The binder covers a patch of strands and loops on the DNA ligase D 3'-phosphoesterase domain-containing protein. Leucine and methionine side chains give this surface nonpolar ground, with lysines, arginines and aromatic rings nearby.

Target sequence: MDKKDNRFVVHEHHATRLHWDFRLEMPENPDGSGKIILKSWAVPKGPPDDPKTKRLAMQTPDHPQDYIDFEGTLPEGTYGAGEVIIWDSGTYELETRSDTEYKFTLHGKKLKGSYALFHPKSFGKNQFLFIKHKENQF

The starting design is a minibinder of 72 residues that meets the target with two helices and adjoining loops: QEEITDKEEDELIDILEELYQVVEQRAKKHGEAAGEEMRNLIQQALKDFIDGKISFKELMNKLKEIKKKYKQ

Backbone model:
Amino acid sequence: MDKKDNRFVVHEHHATRLHWDFRLEMPENPDGSGKIILKSWAVPKGPPDDPKTKRLAMQTPDHPQDYIDFEGTLPEGTYGAGEVIIWDSGTYELETRSDTEYKFTLHGKKLKGSYALFHPKSFGKNQFLFIKHKENQF
Amino acid sequence: QEEITDKEEDELIDILEELYQVVEQRAKKHGEAAGEEMRNLIQQALKDFIDGKISFKELMNKLKEIKKKYKQ
């Protein structure tokens, strides 16, 4: 009841085109109302690994909260058929949530430190840039 | 099926920024429905690329065709 839902996962998805799905566990509505879901982005080259790298991230529909632990093979003939592997997971602290920006600190096995998903005003609603910040930046 | 390069990703980001400027211009000139039409085409092309239905080259060609169609 008083536990915070603050997990993230990166699913490595071995579909027709290999890609990574970055997911943040959070309330569906920005005001904290609604059910807990996984805000999700498809990241064609996977999450950034240094501050010089900007990655395109396409926001995809919210996923059910319990999908965060999923690993397995999605059946042939279904959308997204192929093997899904947890590439990284852990907790995070949310710093900013708005229509144009998510700022957060990741505590994963691979992804650690300050990150942002930024939606430039000129981009479409679902297109973000995924950025890692320098360690001594806030 | 080849992983796209960092340079190719930069090219994709650049054309998306340009396309969405055109989307905004269309929405201002012809109303939100006209902008939404173009946005949906761009989003479908990106989805087809992520799903592996089209290659990166095919994606770029589709985006250039969308730009040409709607910039006129």
């Amino acid at each position: 009841m008083d536990k915070k839902d603050n997990r993230f996962v990166v699913h490595e998805h071995h579909a027709t085109r290999l890609h990574w799905d970055f997911r943040l566990e959070m309330p569906e509505n920005p005001d904290g109302s609604g059910k807990i879901i996984l805000k999700s982005w498809a990241v064609p080259k996977g999450p950034p690994d240094d501050p010089k790298t900007k990655r395109l991230a396409m926001q995809t529909p919210d996923h059910p909260q319990d999908y965060i632990d999923f690993e397995g093979t999605l059946p042939e003939g279904t959308y997204g058929a192929g093997e899904v592997i947890i590439w990284d997971s852990g907790t995070y602290e949310l710093e900013t949530r708005s229509d144009t920006e998510y700022k957060f600190t990741l505590h994963g096995k691979k992804l650690k430190g300050s990150y942002a998903l930024f939606h430039p005003k000129s981009f479409g609603k679902n297109q973000f840039l995924f950025i890692k910040h320098k360690e001594n930046q806030f | 099926q080849e992983e796209i390069t960092d340079k190719e990703e930069d090219e994709l980001i650049d054309i998306l920024e340009e396309l969405y400027q055109v989307v905004e211009q269309r929405a201002k000139k012809h109303g939100e429905a006209a902008g939404e039409e173009m946005r949906n085409l761009i989003q479908q092309a990106l989805k087809d690329f992520i799903d592996g239905k089209i290659s990166f080259k095919e994606l770029m060609n589709k985006l250039k065709e969308i730009k040409k169609k709607y910039k006129q």

Every structure and outcome here is computed, with no experimental confirmation. Each mutant is made from the best design so far, the incumbent, and compared with it. Residues belong to the binder unless marked as the target's.

How would E3D change the predicted interaction with the target?

Result: It likely wouldn't, and the incumbent stays. E3, in the opening loop, forms a salt bridge with target K45. The shorter aspartate gives that up and only grazes target L18. The bridge may be dispensable because D6 pairs with the same lysine.

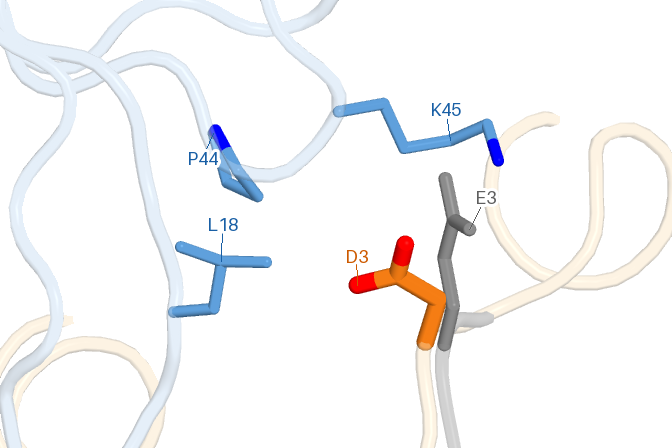
E3D, with the old side chain in gray, the new one in orange, and target L18, P44 and K45 in blue. Only one of the repeated predictions is pictured each time, with dashes for its possible hydrogen bonds; the text follows the consensus of the predictions, so the two can differ.

Would swapping the incumbent for the I50A mutant improve predicted binding?

Result: No, a large setback. I50, in helix 2, rests against target P44 and M58. With alanine, the binder cannot be placed reliably, which suggests that a methyl group is too small to fill this nonpolar spot.

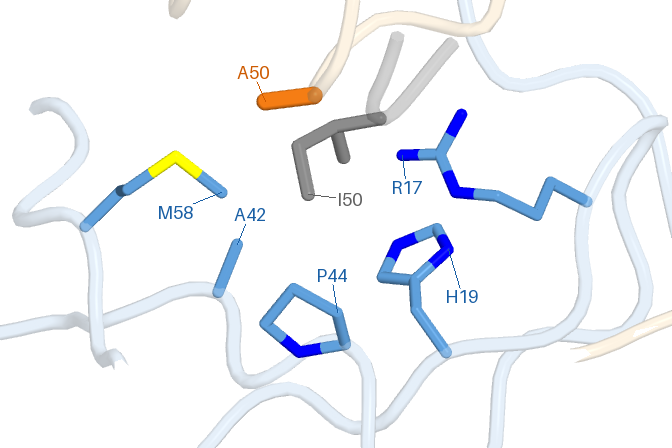
I50A, with target R17, H19, A42, P44 and M58.

Does E3R+I13L+L46Q reduce predicted binding?

Result: Yes, sharply. In the incumbent, E3 pairs with target K45, I13 in helix 1 touches target L129, and L46 in helix 2 meets target M58 and Q127. The mutant has no dependable binding arrangement. Charge repulsion or disturbed nonpolar packing could be responsible, but the edits cannot be judged separately.

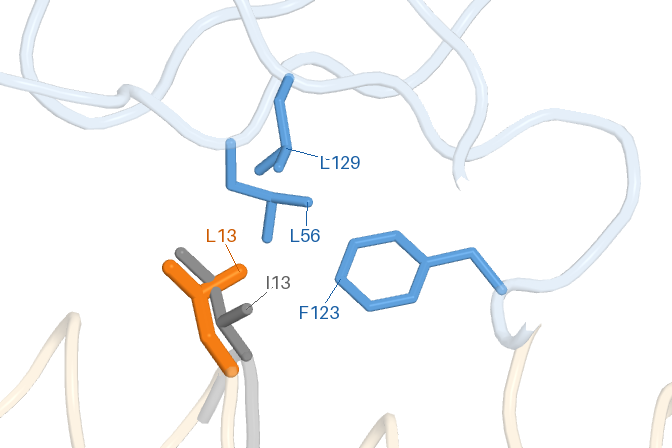
The I13L edit, with target L56, F123 and L129.

Is F49K enhancing, neutral or detrimental for modelled affinity?

Result: Strongly detrimental. F49, in helix 2, lies against target R17 and hydrogen-bonds to it through the backbone. The mutant's placement is uncertain, plausibly because lysine removes the ring and brings a positive charge up to the arginine.

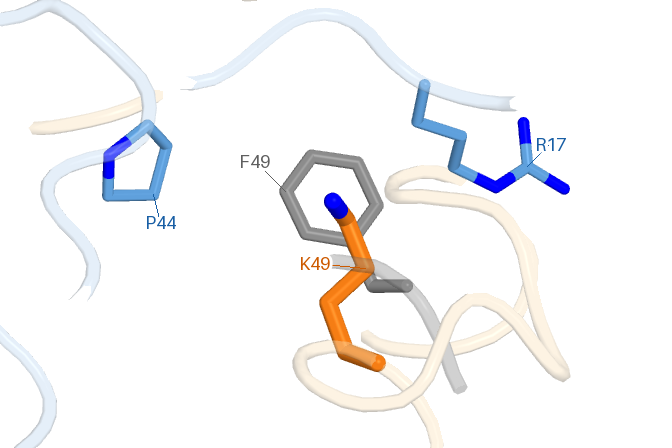
F49K, with target R17 and P44.

Is the L12M mutant predicted to bind more strongly than the incumbent?

Result: No, about equally, so leucine stays. From helix 1, both side chains contact target L56. Methionine, flexible and similar in size, appears to do the same nonpolar job.

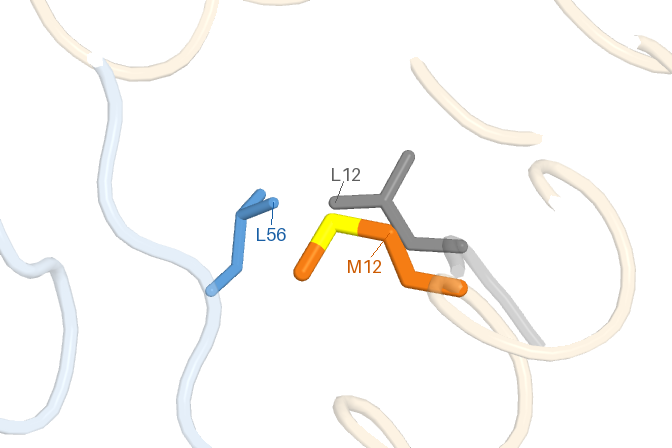
L12M, with target L56.

What would L46F do to the modelled interaction?

Result: It would weaken it. Phenylalanine keeps leucine's contact with target M58 but trades target Q127 for target L56, while Q1 picks up target L18. These contacts do not clearly explain the loss, though the rigid ring may fit less comfortably.

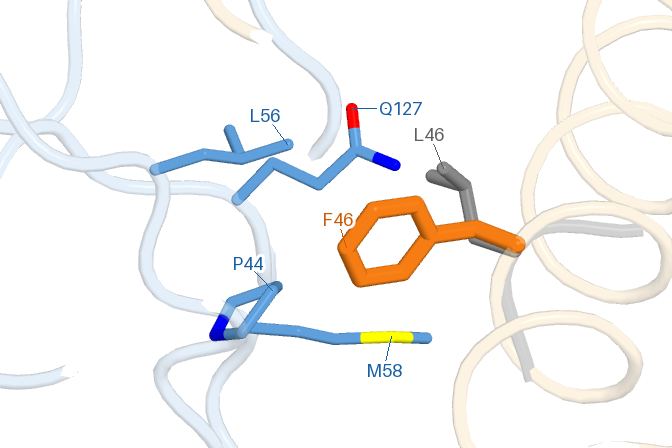
L46F, with target P44, L56, M58 and Q127.

Would adopting Q1N improve predicted binding?

Result: No, it is a lateral change and is not kept. Q1, at the tip of the opening loop, hydrogen-bonds to the backbone of target T16 and leans on target R17. The shorter asparagine merely brushes target L18, so those terminal contacts seem to contribute little.

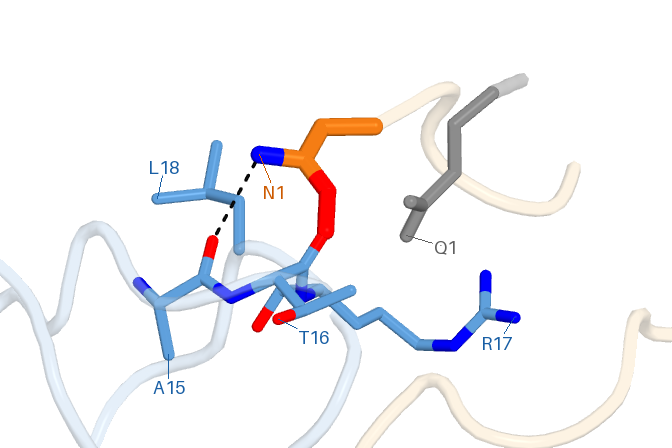
Q1N, with target A15, T16, R17 and L18.

Does L12F reduce computed binding?

Result: Yes, greatly. Leucine sits against target L56, whereas the mutant finds no convincing position on the target. Since methionine is tolerated here, the likely difficulty is the ring's bulk and stiffness.

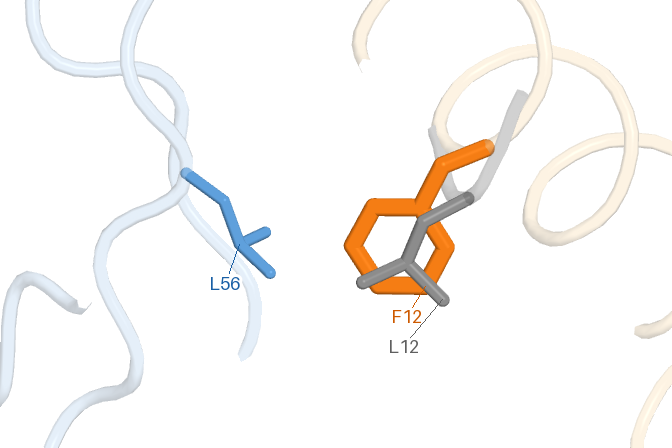
L12F, with target L56.

How should we classify E9D+L46Y+K47L for predicted affinity: enhancing, neutral or detrimental?

Result: Severely detrimental. E9, in helix 1, lies along target K45 and R55, forms a salt bridge with that arginine, and hydrogen-bonds to the backbone of target L56. L46 meets target M58 and Q127, while K47 hardly reaches the target. The mutant yields no trustworthy complex. A shorter acid or another ring at 46 could be the cause, but neither is isolated.

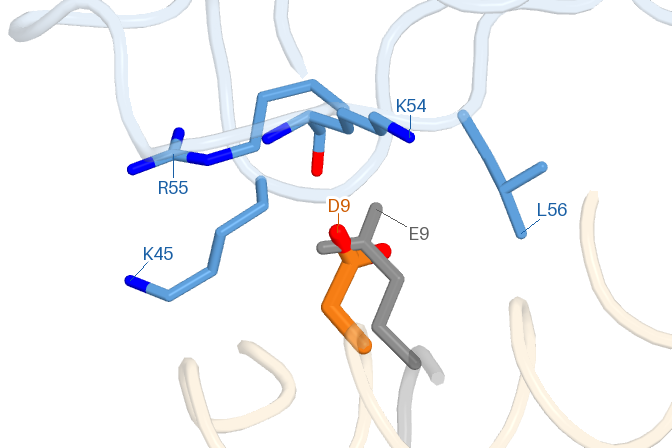
The E9D edit, with target K45, K54, R55 and L56.

Is the K47W mutant expected to be a stronger binder than the incumbent?

Result: Yes, stronger, and it becomes the incumbent. The lysine in helix 2 only skims target M58 and Y79, while tryptophan settles onto target M58 and T60. Its broad ring probably covers enough surface to outweigh the contacts that L12 and L16 lose with target L56.

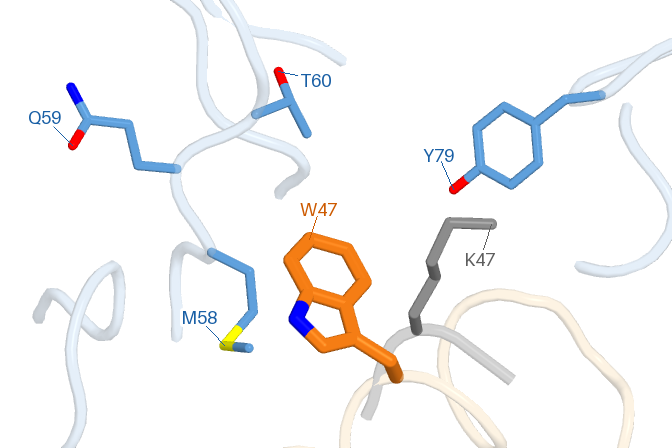
K47W, with target M58, Q59, T60 and Y79.

How would E17T alter the predicted interaction?

Result: Probably not at all, and glutamate stays. E17, in helix 1, rests on target F123, which the shorter threonine scarcely reaches. That contact appears to matter little in this design.

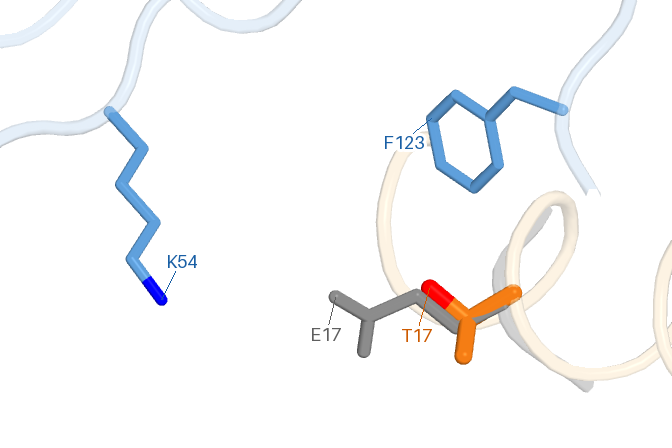
E17T, with target K54 and F123.

Would replacing the incumbent with the I54Q mutant improve modelled binding?

Result: No, a sideways move, which is not kept. Either residue at this loop position hydrogen-bonds to target R17 through its backbone, which likely explains why the side chain can change.

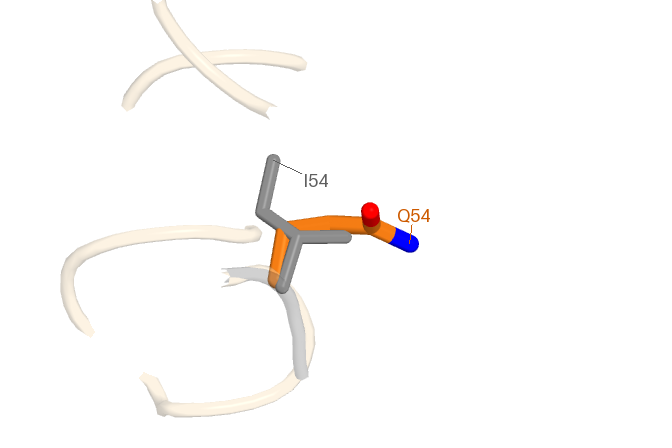
I54Q, with no target residue close enough to be drawn.

Does D51I reduce predicted binding?

Result: Yes, it does. D51, in helix 2, both touches and hydrogen-bonds to target Y79. Isoleucine keeps the touch, but its side chain cannot form the bond. That loss is the likely cost, even though L12 regains target L56.

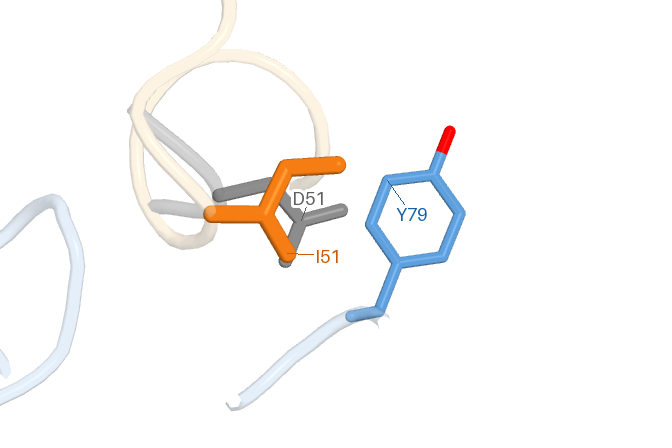
D51I, with target Y79.

Is E9Y enhancing, neutral or detrimental for computed affinity?

Result: Detrimental. Tyrosine still lies along target K45 and R55 and bonds to the backbone of target L56, but the salt bridge is gone. E3 and I4 also lose contacts with target K45, and I13 leaves target L129. New contacts from E17 to target K54 and from F49 to target P44 apparently cannot compensate, suggesting that the charge at 9 matters.

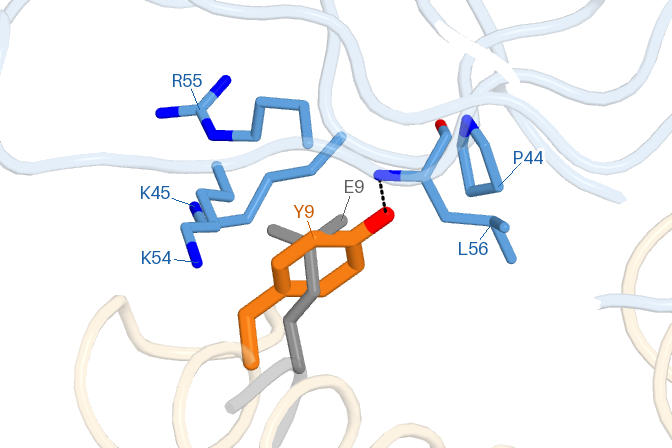
E9Y, with target P44, K45, K54, R55 and L56.

Is the Y20N+E24L+R39N mutant predicted to bind more strongly than the incumbent?

Result: Yes, and it takes over, with all three edits joining K47W. In helix 1, N20 stays against the target loop from S122 to G124. It hydrogen-bonds to the backbone of target S122 and F123, replacing tyrosine's bonds to target G124 and Q127. E24 hardly meets target S122, and L24 makes no lasting contact. In helix 2, R39's contacts with target S122 and G124 give way to N39's faint touch on target K125.

Elsewhere, L12 and L16 regain target L56, I13 moves from target K54 and L129 to target F123, and I50 leaves target P44. A small amide may suit the loop's exposed backbone, but the credit belongs to the edits as a set.

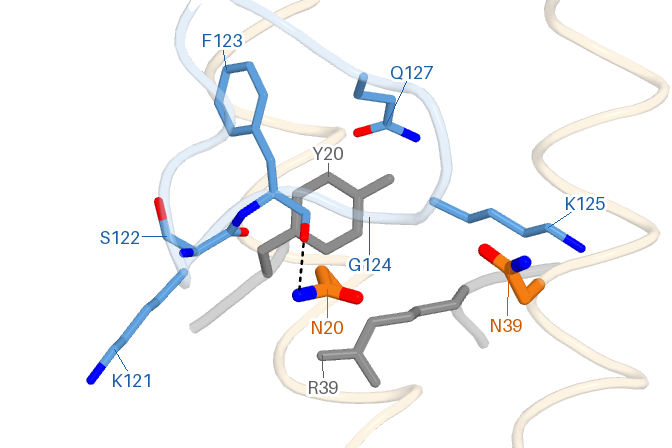
Y20N and R39N, with target K121, S122, F123, G124, K125 and Q127.

How would Q43V change the modelled interaction?

Result: It would weaken it greatly. Q43 reaches from helix 2 to hydrogen-bond with the backbone of target K125. Valine, short and nonpolar, makes only glancing contact there. L16 also loses target Q127 and N20 loses target G124, although I50 regains target P44 and D51 bonds to target Y79. The glutamine may steady this side of the interface.

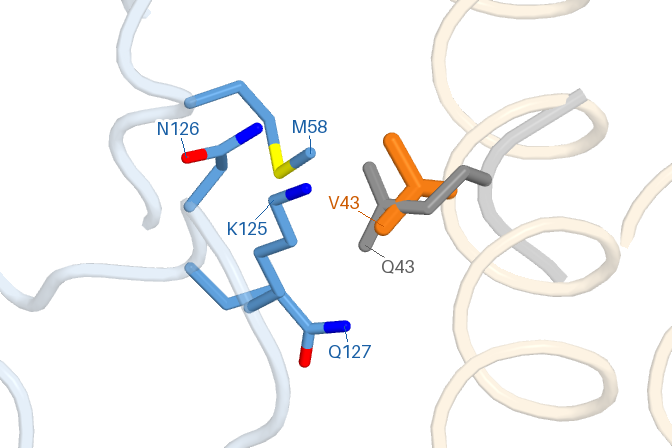
Q43V, with target M58, K125, N126 and Q127.

Would making D51I in the present incumbent improve predicted binding?

Result: Yes, an improvement, and it is carried forward. Here D51 only grazes target T16 and Y79, whereas isoleucine nestles against target Y79 and G80. Q43 gains contact with target K125 and a hydrogen bond to target N126, and W47 reaches target Q59. The same edit earlier cost a hydrogen bond, and having none to lose may explain the reversal.

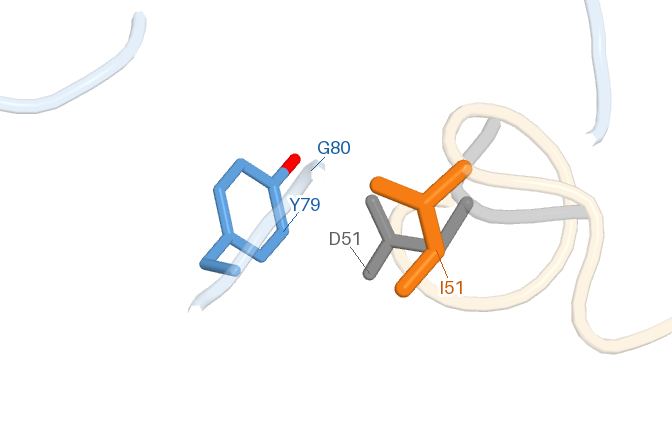
D51I, with target Y79 and G80.

Does E2N reduce expected binding?

Result: No, predicted binding holds, and the incumbent stays. E2, in the opening loop, bonds through its backbone to target R17, while asparagine has no persistent contact. Again the start of the chain seems forgiving.

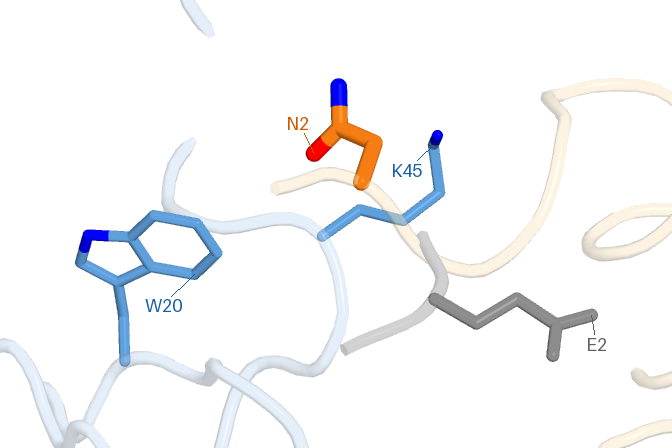
E2N, with the old binder laid onto the new pose and target W20 and K45 drawn.

Would you call E9R enhancing, neutral or detrimental for predicted affinity?

Result: Strongly detrimental. E9 fits against target K45, R55 and L56, with its salt bridge and hydrogen bond intact. Arginine would put a positive charge among positive neighbors, and the binder can no longer be placed with confidence. Repulsion may be why it fares worse than the neutral tyrosine.

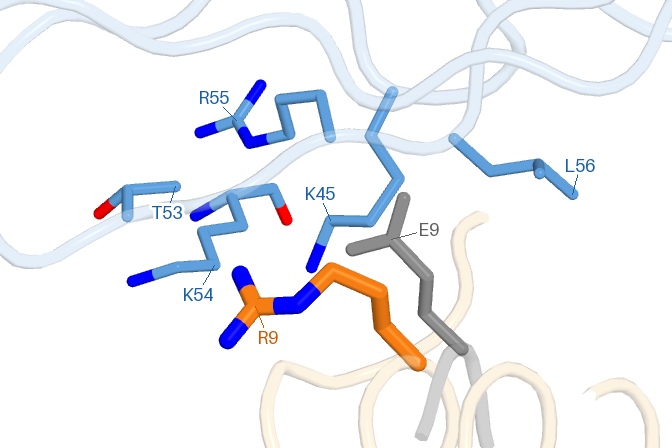
E9R, with target K45, T53, K54, R55 and L56.

The best design overall carries Y20N+E24L+R39N+K47W+D51I and is predicted to bind far better than the start, with a confidently modelled interface: QEEITDKEEDELIDILEELNQVVLQRAKKHGEAAGEEMNNLIQQALWDFIIGKISFKELMNKLKEIKKKYKQ

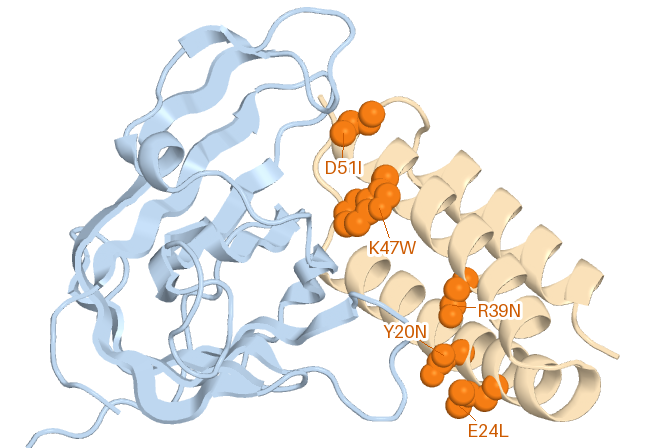
The whole final complex, with the target in pale blue, the binder in pale orange and the side chains that differ from the start as orange spheres.

So what does this target want from a binder? Opposite target K45 and R55, the predictions favor negative charge, particularly glutamate at 9, with D6 alongside. Around target L56 and M58, they favor well-fitted nonpolar side chains: leucine or methionine at 12, leucine at 46, tryptophan at 47 and isoleucine at 50. They also favor phenylalanine at 49 against target R17.

Along the target loop from S122 to N126, they favor hydrogen-bonding amides: glutamine at 43 and, as part of a combined change, asparagine at 20. Isoleucine at 51 suits target Y79 and G80, though only in the design where aspartate has already lost its hydrogen bond.

The predictions argue against removing or reversing the charge at 9, placing phenylalanine at 12 or 46, and using valine at 43, lysine at 49 or alanine at 50. The single edits tried at 1, 2, 3, 17 and 54 make little difference.